# Tuning an antibody Fv against a DUF4258 protein

The target was a DUF4258 domain-containing protein from Eubacteriales, possibly just one domain of it. The site spanned its N-terminal helix and the neighbouring strands and loops, mixing charged and hydrophobic side chains.

Target sequence: MENDILQEITRITRENGFRLTGHARDQMTARKLNTSLVKDILLNPRRLIRVDCRENDTYYKIQGGRFNRKLAVVIKDKVIVVTVM

Starting Fv: VH: EVQLQESGPSLVKPSQTLSLTCSVTGDSVTSKSKSWIRKFPGNKLEYMGYILDEESIYYHPSLKSRISITRDTSKNQYYLQLNSVTTEDTATYYCASSRIRVWGAGTTVTVSS VL: DIVLTQSPATLSVTPGDSVSLSCRASQSIVHFLHWYQQKSHESPRLLIKYVTTRASGIPSRFSGSGSGTDFTLSINSVETEDFGMYFCQQSLRLPYTFGGGTKLEIK

Predicted complex (target, then binder):
């Protein structure tokens, strides 16, 4: 299940890309991070830390990329990055 | 706006190779993944595989030894080749785009002597 | 492979009835469950993606619910154009798999 979810996130990212929410974009600016780091995590995930079901959305907290940073994402037709940690 | 249309033979003899073409209009064949799915008599659907690009191809494990999915960007087409067919390969074959969100019209292929 | 079991196999109803179609997964697929409609002599059409999200152009009488292993497609006040086959499909694990279908037919 964990590996399946991470692989599905990667497949959606490759096909349809990703989008950052305003909140995620502000966090990136504050931490001086660029979109290549986010893409690296989405294409090279290592762990699924948590799955949170809220209202009509499921939030996935994943960790990966060269710097082993964390994202919170929602899966739609694109991967929507809600939080960059 | 994306339209997919299958073409190829409706009858193939056992042990031969089944070759199908999917013609894509309204978008590039390189946009989104392109899949093949088949529906057997009795309404059973099987996901056969996809191509996203020449380095990102998936085949169903049960078909891996005899299936090939390729594309030709200059013709805006992608292809299914299924080798060594048997009567069990008789089905309606569909091409599909965008993680099977958009389906072609389907083409029925009978494998018979 | 993840097996999807649809029930009932056939559902006979009169236009105006409300119905529910079941799809059960052999293991949790979280919310990676989609619904398709296939009318006679047509290709499948996406109805609902990710359990609850209607595809573009799909009437609001179609709705989906469930999570994990148990999923339901509901049709509120069936119309004559709704008769046909309904399939669920999972996209958590390759190969993607489909349920065996539910035939919705006129009583």
């Amino acid at each position: 299940m964990e590996n399946d979810i991470l692989q599905e996130i990667t497949r959606i990212t490759r096909e349809n890309g990703f989008r950052l929410t305003g909140h995620a974009r502000d966090q990136m600016t504050a931490r001086k991070l660029n979109t290549s780091l986010v893409k690296d995590i989405l294409l090279n995930p290592r762990r699924l830390i948590r799955v949170d079901c809220r209202e009509n959305d499921t939030y996935y907290k994943i960790q990966g990329g060269r710097f082993n940073r964390k994202l919170a994402v929602v899966i739609k037709d694109k991967v929507i990055v809600v939080t960059v940690m | 706006e994306v339209q997919l249309q299958e073409s190829g033979p409706s009858l193939v003899k056992p042990s031969q190779t089944l070759s199908l073409t999917c013609s894509v209009t309204g978008d590039s064949v390189t946009s989104k993944s392109k899949s093949w799915i088949r529906k057997f008599p009795g309404n059973k659907l099987e996901y056969m595989g996809y191509i996203l690009d020449e380095e990102s191809i998936y085949y169903h494990p049960s078909l891996k030894s005899r299936i090939s999915i390729t594309r030709d960007t200059s013709k805006n087409q992608y292809y299914l080749q299924l080798n060594s067919v048997t009567t069990e390969d008789t089905a309606t074959y569909y091409c599909a785009s965008s993680r099977i969100r958009v389906w072609g019209a389907g083409t029925t292929v009978t494998v018979s002597s | 492979d993840i097996v999807l079991t649809q029930s009932p196999a056939t559902l006979s109803v009169t236009p105006g009835d409300s119905v529910s179609l079941s799809c059960r997964a052999s293991q949790s697929i979280v919310h990676f469950l989609h619904w398709y409609q296939q009318k006679s002599h047509e290709s499948p059409r996406l109805l609902i993606k990710y359990v609850t999200t209607r595809a573009s152009g799909i009437p609001s009488r179609f709705s989906g619910s469930g999570s994990g292993t148990d999923f339901t497609l509901s049709i509120n006040s069936v119309e004559t154009e709704d008769f046909g086959m309904y399939f669920c499909q999972q996209s958590l694990r390759l190969p993607y798999t489909f349920g065996g279908g539910t035939k919705l037919e006129i009583k």

All structures and outcomes were computed, by comparing predicted interfaces, and none was measured. Each trial changed the parent, meaning the best design so far. Antibody residues are marked VH or VL, and unmarked residues belong to the target. Numbering is sequential along each chain, not Kabat.

## 1. VL position 31

The first change put tyrosine in place of VL His31, a CDR-L1 residue that lay against the target's Thr58 and Tyr60 and hydrogen-bonded to the latter. Predicted binding suffered badly, and no reliable complex emerged. The longer ring may have crowded the strand surface or spoiled the hydrogen bond.

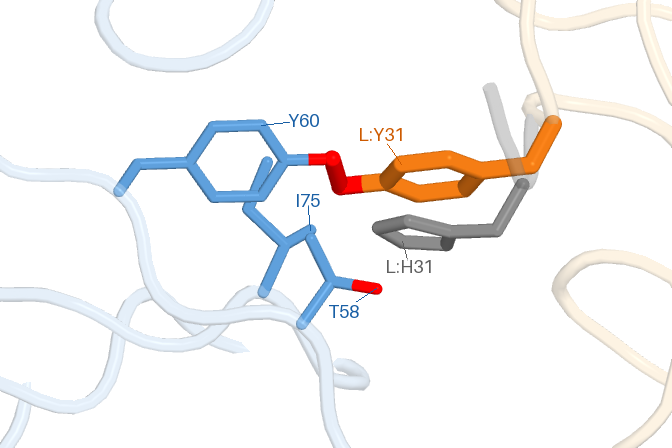
Tyrosine in place of VL His31 near Thr58, Tyr60 and Ile75, with the old side chain gray, the new one orange and target residues blue. Throughout, dashed lines are the polar contacts of just the one model drawn; the description keeps to bonds found in a majority of the models.

## 2. VH positions 98 and 99

In CDR-H3, leucine went in place of VH Ser98, which grazed Glu15, and serine in place of VH Arg99, which formed salt bridges with Glu8 and Glu15. Set against the parent, this variant was a much weaker predicted binder, with no dependable placement. Losing the salt bridges was a plausible cause, though the leucine may have contributed.

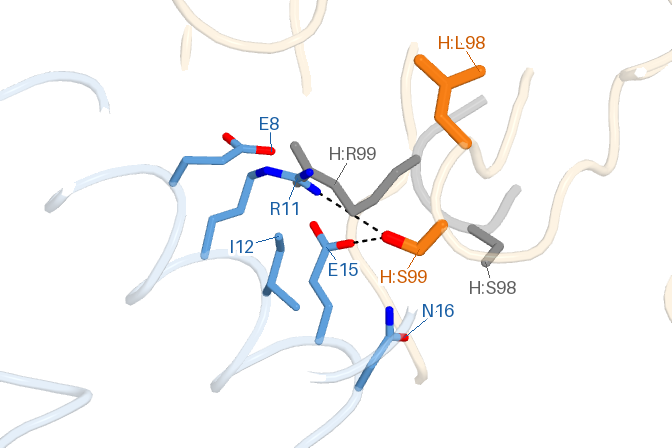
Leucine in place of VH Ser98 and serine in place of VH Arg99, with Glu8, Arg11 and Glu15.

## 3. VL position 28

Tyrosine was tried in place of VL Ser28, in CDR-L1, which only brushed Met1. The prediction marked this as probably a neutral change, and the parent stayed. The ring did settle against Met1, but contact with a potentially mobile chain terminus may be worth little.

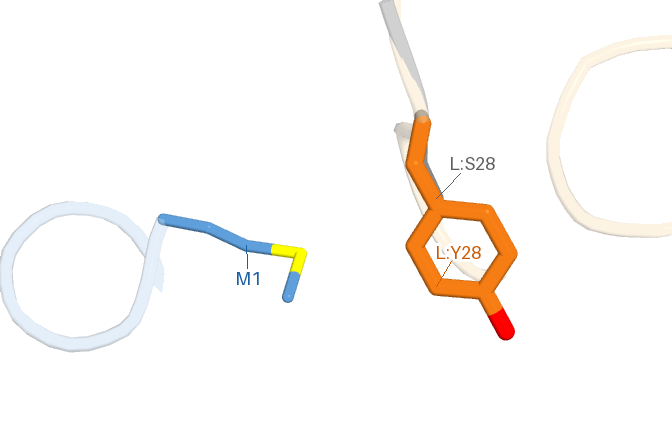
Tyrosine in place of VL Ser28, beside Met1.

## 4. VL position 93

Lysine went in place of VL Arg93, a CDR-L3 residue that rested on Asp4 and formed a salt bridge with it. Here predicted binding improved, and the variant became the parent. The lysine still lay against Asp4, but without the salt bridge, so the contacts did not explain the gain.

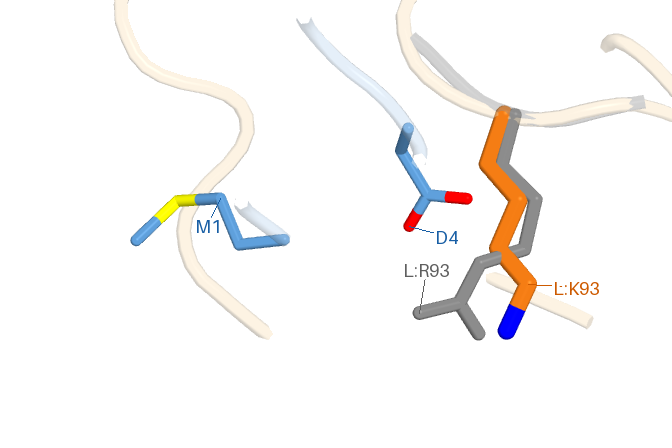
Lysine in place of VL Arg93, with Met1 and Asp4.

## 5. VH position 32 and VL position 96

Histidine went in place of VH Lys32, which leaned on Glu15 and hydrogen-bonded to Asn16 from CDR-H1. Alanine went in place of VL Tyr96, which hydrogen-bonded to Glu8 and Arg11 from CDR-L3. The variant was predicted to bind far more weakly than the parent and could not be placed with confidence. Both changes shortened side chains that reached the helix, and either might have been responsible.

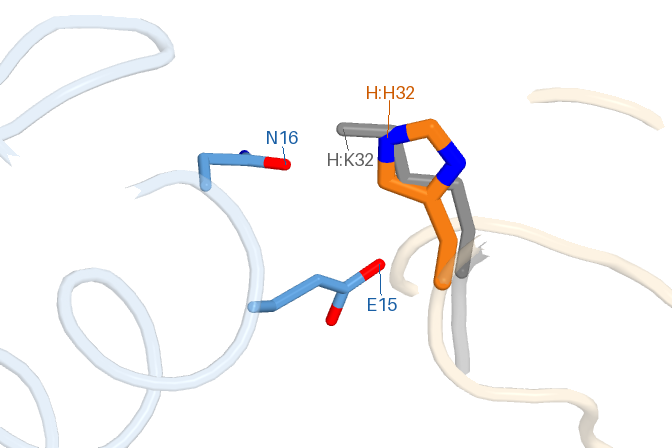
Histidine in place of VH Lys32 near Glu15 and Asn16, laid onto the parent's pose.

## 6. VH position 52 and VL position 50

This trial put arginine in place of VH Leu52, which sat against Arg14 and Glu15 from CDR-H2, and methionine in place of VL Tyr50, which covered Ile75 and Lys76 from CDR-L2. The modelled result was probably a far worse binder, lacking a settled pose. Repulsion from Arg14 and loss of the flat aromatic surface were both possible reasons.

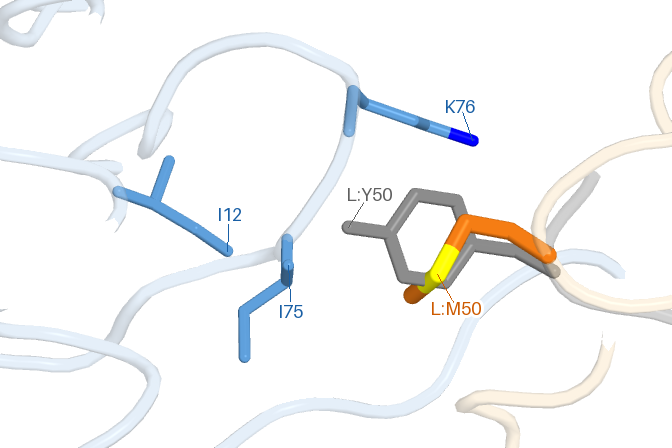
Methionine in place of VL Tyr50 near Ile75 and Lys76, laid onto the parent's pose.

## 7. VH position 98

Lysine was put in place of VH Ser98, which made only glancing contact with Glu15. On this change, predicted binding suffered. The lysine hardly reached Glu15 either and formed no salt bridge. The contacts left the loss unexplained, although this position may simply suit a small residue.

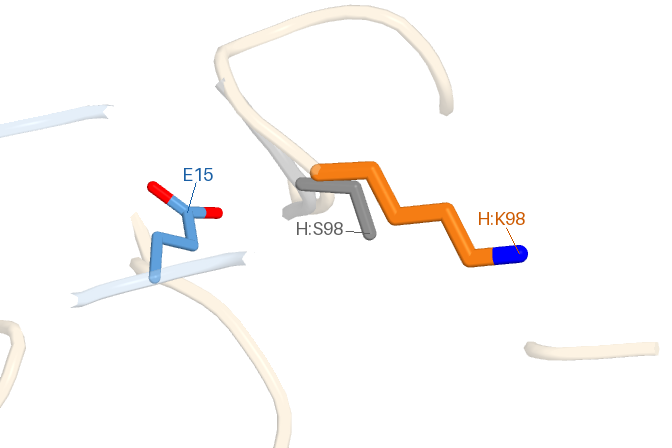
Lysine in place of VH Ser98, with Glu15.

## 8. VL position 50

Asparagine went in place of VL Tyr50, the ring lying over Ile75 and Lys76. Against the parent, this was a much weaker predicted binder, without a trustworthy pose. A short polar amide presumably could not cover the isoleucine and the aliphatic stem of the lysine as the ring had.

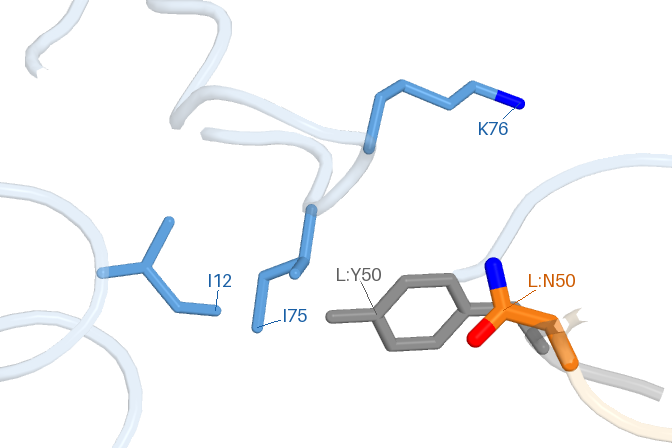
Asparagine in place of VL Tyr50, with Ile12, Ile75 and Lys76.

## 9. VL position 32

The change was asparagine in place of VL Phe32, in CDR-L1, which nestled against Glu8, Tyr60 and Ile75. The prediction pointed to a far worse binder, and no convincing complex formed. The phenyl ring had touched both helix and strands, and a small polar group probably left that largely hydrophobic junction unfilled.

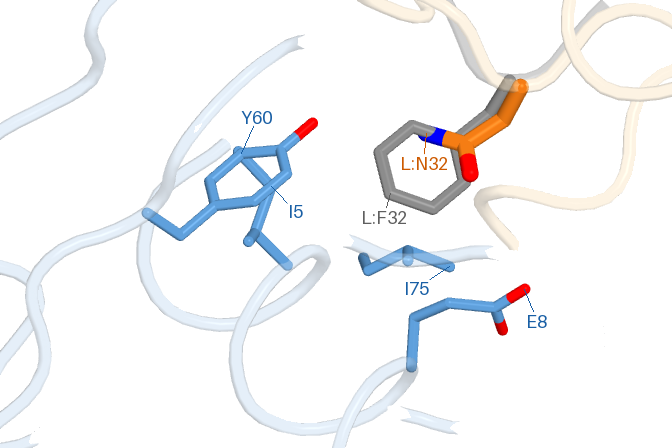
Asparagine in place of VL Phe32, among Ile5, Glu8, Tyr60 and Ile75.

## 10. VL position 92

Tyrosine was tried in place of VL Leu92, which rested on Asp4 and Ile5 from CDR-L3. Predicted binding suffered severely, leaving the Fv's position uncertain. Leucine against isoleucine is a natural aliphatic match, and the longer, rigid ring may not have fitted at the start of the helix.

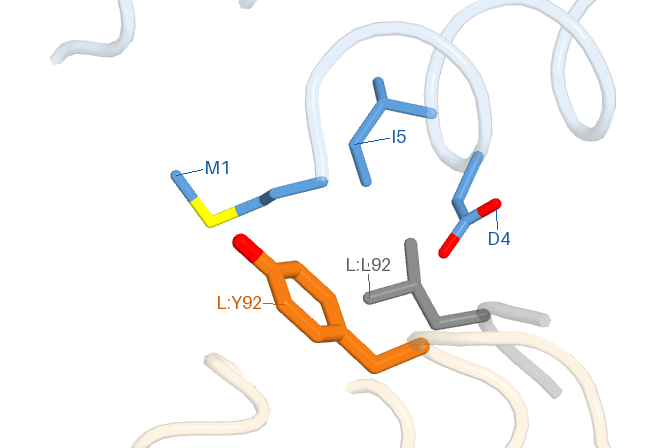
Tyrosine in place of VL Leu92, with Met1, Asp4 and Ile5.

## 11. VL position 94

Glutamate went in place of VL Leu94, a CDR-L3 residue lying against Arg11. The variant was a weaker predicted binder than the parent. Yet the glutamate formed a salt bridge with Arg11, and VH Arg99 picked up a backbone hydrogen bond to Glu15. The ion pair perhaps failed to repay the lost nonpolar contact and the cost of desolvating a carboxylate.

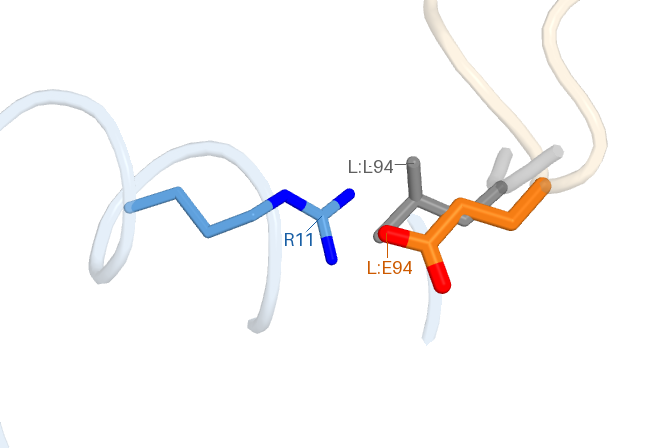
Glutamate in place of VL Leu94, beside Arg11.

## 12. VH position 52 and VL position 93

Glutamate went in place of VH Leu52, which touched Arg14 and Glu15, and arginine returned in place of VL Lys93, which touched Asp4. The computed verdict was probably a much worse binder, with no reliable pose. Arginine had already been compatible with a complex in the starting design, so suspicion fell mainly on the glutamate.

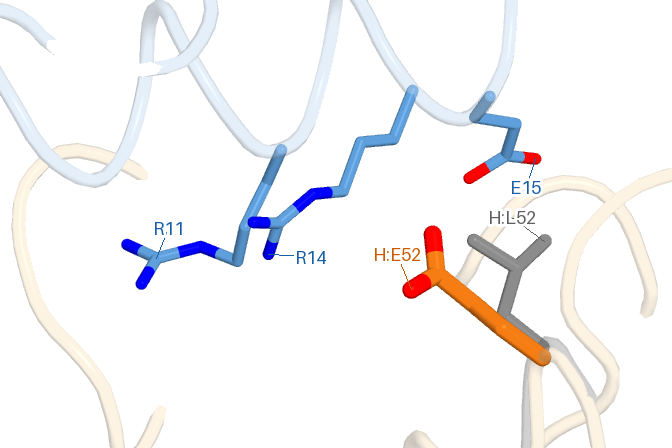
Glutamate in place of VH Leu52 near Arg11, Arg14 and Glu15, laid onto the parent's pose.

## 13. VH positions 56 and 100

Asparagine went in place of VH Ser56 in CDR-H2, and methionine in place of VH Ile100 in CDR-H3. Neither old residue had consistently touched the target. With this pair, predicted binding improved, and both changes passed into the new parent. The asparagine just grazed Arg14, while the methionine made no lasting contact. An indirect effect on loop shape was possible, but neither change could be credited alone.

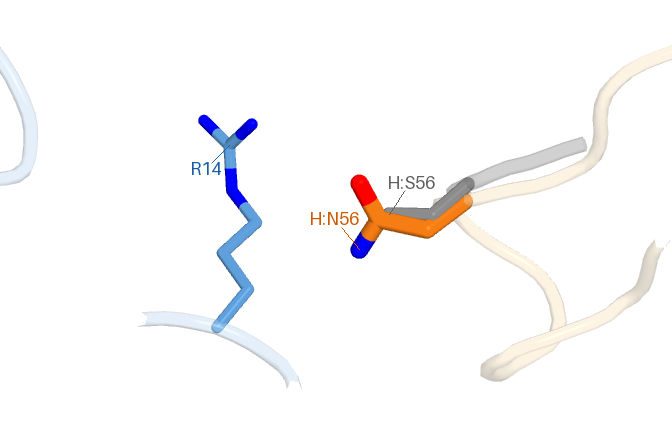
Asparagine in place of VH Ser56, near Arg14.

## 14. VH position 52

Glutamate in place of VH Leu52, the residue against Arg14 and Glu15, was now tried alone. Compared with the parent, it was a far weaker predicted binder and found no secure pose. This change was therefore damaging by itself. The leucine probably covered the aliphatic stems of both target residues, a job ill suited to a carboxylate.

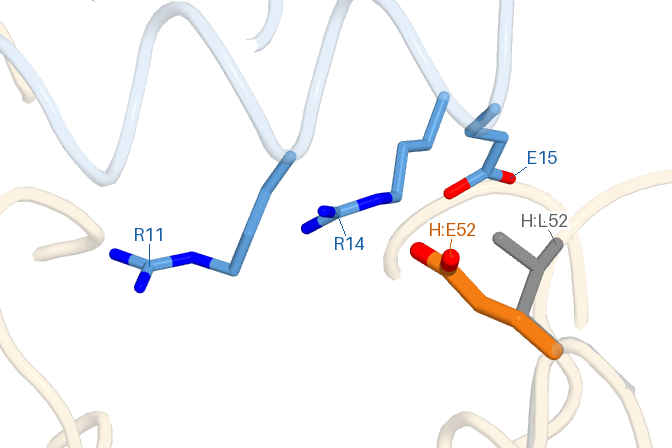
Glutamate in place of VH Leu52, laid onto the parent's pose beside Arg11, Arg14 and Glu15.

## 15. VH position 99 and VL position 91

Tyrosine went in place of VH Arg99, which in this parent paired with Glu8, leaned on Glu15 and sat near the like-charged Arg11. Arginine went in place of VL Ser91, which skimmed Glu8 and Arg11 from CDR-L3. The prediction indicated a far worse binder. The tyrosine hydrogen-bonded to Glu8, lay along Glu8, Ile12 and Glu15, and made a backbone hydrogen bond to Glu15, while the new arginine scarcely met Glu8. The lost salt bridge may have outweighed the added packing, though the changes were not separated.

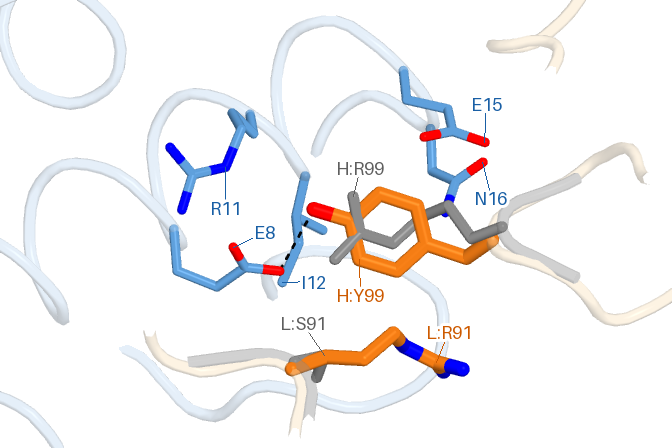
Tyrosine in place of VH Arg99 and arginine in place of VL Ser91, with Glu8, Arg11, Ile12 and Glu15.

## 16. VL position 96

Arginine was put in place of VL Tyr96, which hydrogen-bonded to Glu8 and Arg11. Predicted binding improved, and this variant became the parent. The new arginine gave up those hydrogen bonds and sat close to Arg11, normally an unfavorable pairing. However, VH Arg99 regained its salt bridge with Glu15 and was no longer near Arg11. The benefit may have come from that rearrangement.

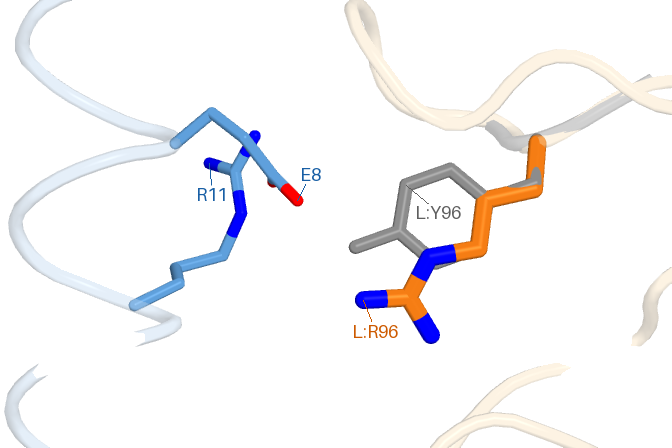
Arginine in place of VL Tyr96, with Glu8 and Arg11.

## 17. VH position 52

Glutamine went in place of VH Leu52, which still lay against Arg14 and Glu15. Set beside the parent, the variant was a much weaker predicted binder, with no credible placement. Since glutamine is neutral, charge alone seemed unlikely to explain the losses here. Every replacement tried had been polar, suggesting a need for leucine's nonpolar surface or shape.

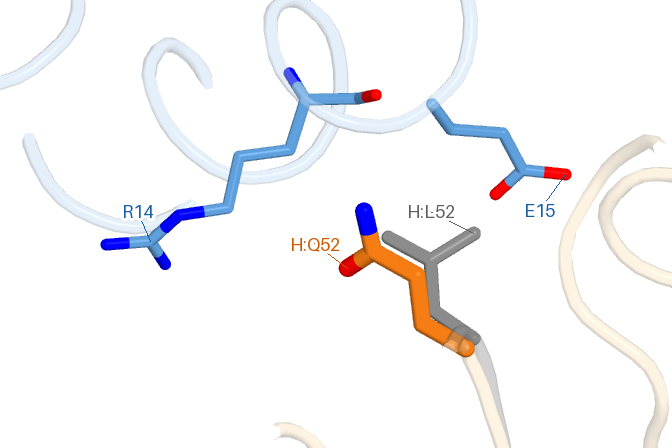
Glutamine in place of VH Leu52 near Arg14 and Glu15, laid onto the parent's pose.

## 18. VH position 33 and VL position 30

Leucine went in place of VH Ser33, which hydrogen-bonded to Glu15 through side chain and backbone from CDR-H1. Tyrosine went in place of VL Val30, which lightly touched Met1, Ile5, Thr58 and Tyr60 from CDR-L1. The modelled outcome was probably a far worse binder. The leucine kept only the backbone bond, and the tyrosine pressed against Ile5 and Val51. The pose shifted, and VL Leu92 lost a backbone hydrogen bond to Arg11. Either the missing hydroxyl or the added bulk could have been to blame.

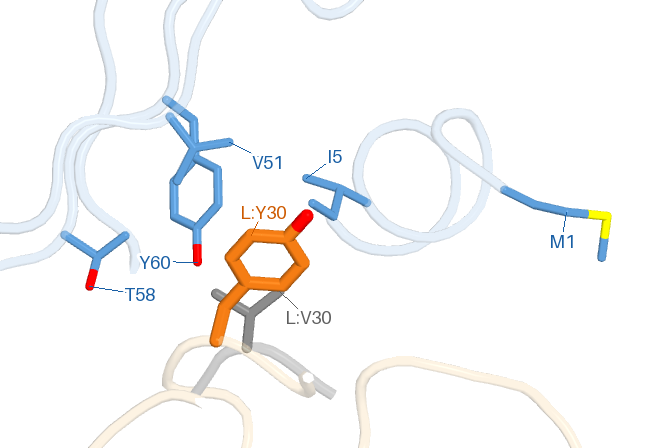
Tyrosine in place of VL Val30, with Met1, Ile5, Val51, Thr58 and Tyr60.

## What the target wants

The best design came from trial 16 and carried VH Asn56, VH Met100, VL Lys93 and VL Arg96. Its interface was confidently modelled, and its predicted binding was far better than at the start.

Final Fv: VH: EVQLQESGPSLVKPSQTLSLTCSVTGDSVTSKSKSWIRKFPGNKLEYMGYILDEENIYYHPSLKSRISITRDTSKNQYYLQLNSVTTEDTATYYCASSRMRVWGAGTTVTVSS VL: DIVLTQSPATLSVTPGDSVSLSCRASQSIVHFLHWYQQKSHESPRLLIKYVTTRASGIPSRFSGSGSGTDFTLSINSVETEDFGMYFCQQSLKLPRTFGGGTKLEIK

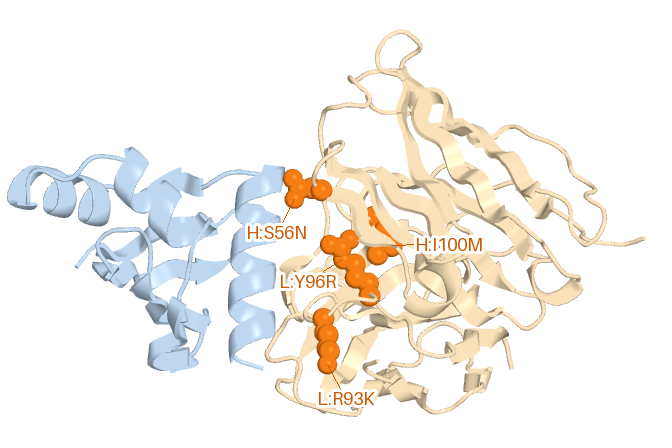
The final complex, with the target pale blue, the Fv pale orange and side chains that differ from the start as orange spheres.

On the strand side, the predictions favored rings: VL His31 against Thr58 and Tyr60, VL Phe32 between Glu8, Tyr60 and Ile75, and VL Tyr50 over Ile75 and Lys76. Along the helix they favored leucines, with VL Leu92 on Asp4 and Ile5, VL Leu94 on Arg11, and VH Leu52 on Arg14 and Glu15. They also preferred lysine at VL 93 and arginine at VL 96 to the original residues.

The helix's polar groups were met by VH Arg99 at Glu8 and Glu15, VH Ser33 at Glu15, and VH Lys32 at Glu15 and Asn16. These looked worth keeping, though each was changed only alongside another residue. The salt bridge from framework VL Lys49 to Asp77 went untested.

The predictions argued against tyrosine at VL 31 or 92, lysine at VH 98, and polar replacements for VL Phe32, VL Tyr50, VL Leu94 or VH Leu52, even where a neighbouring target charge invited a salt bridge.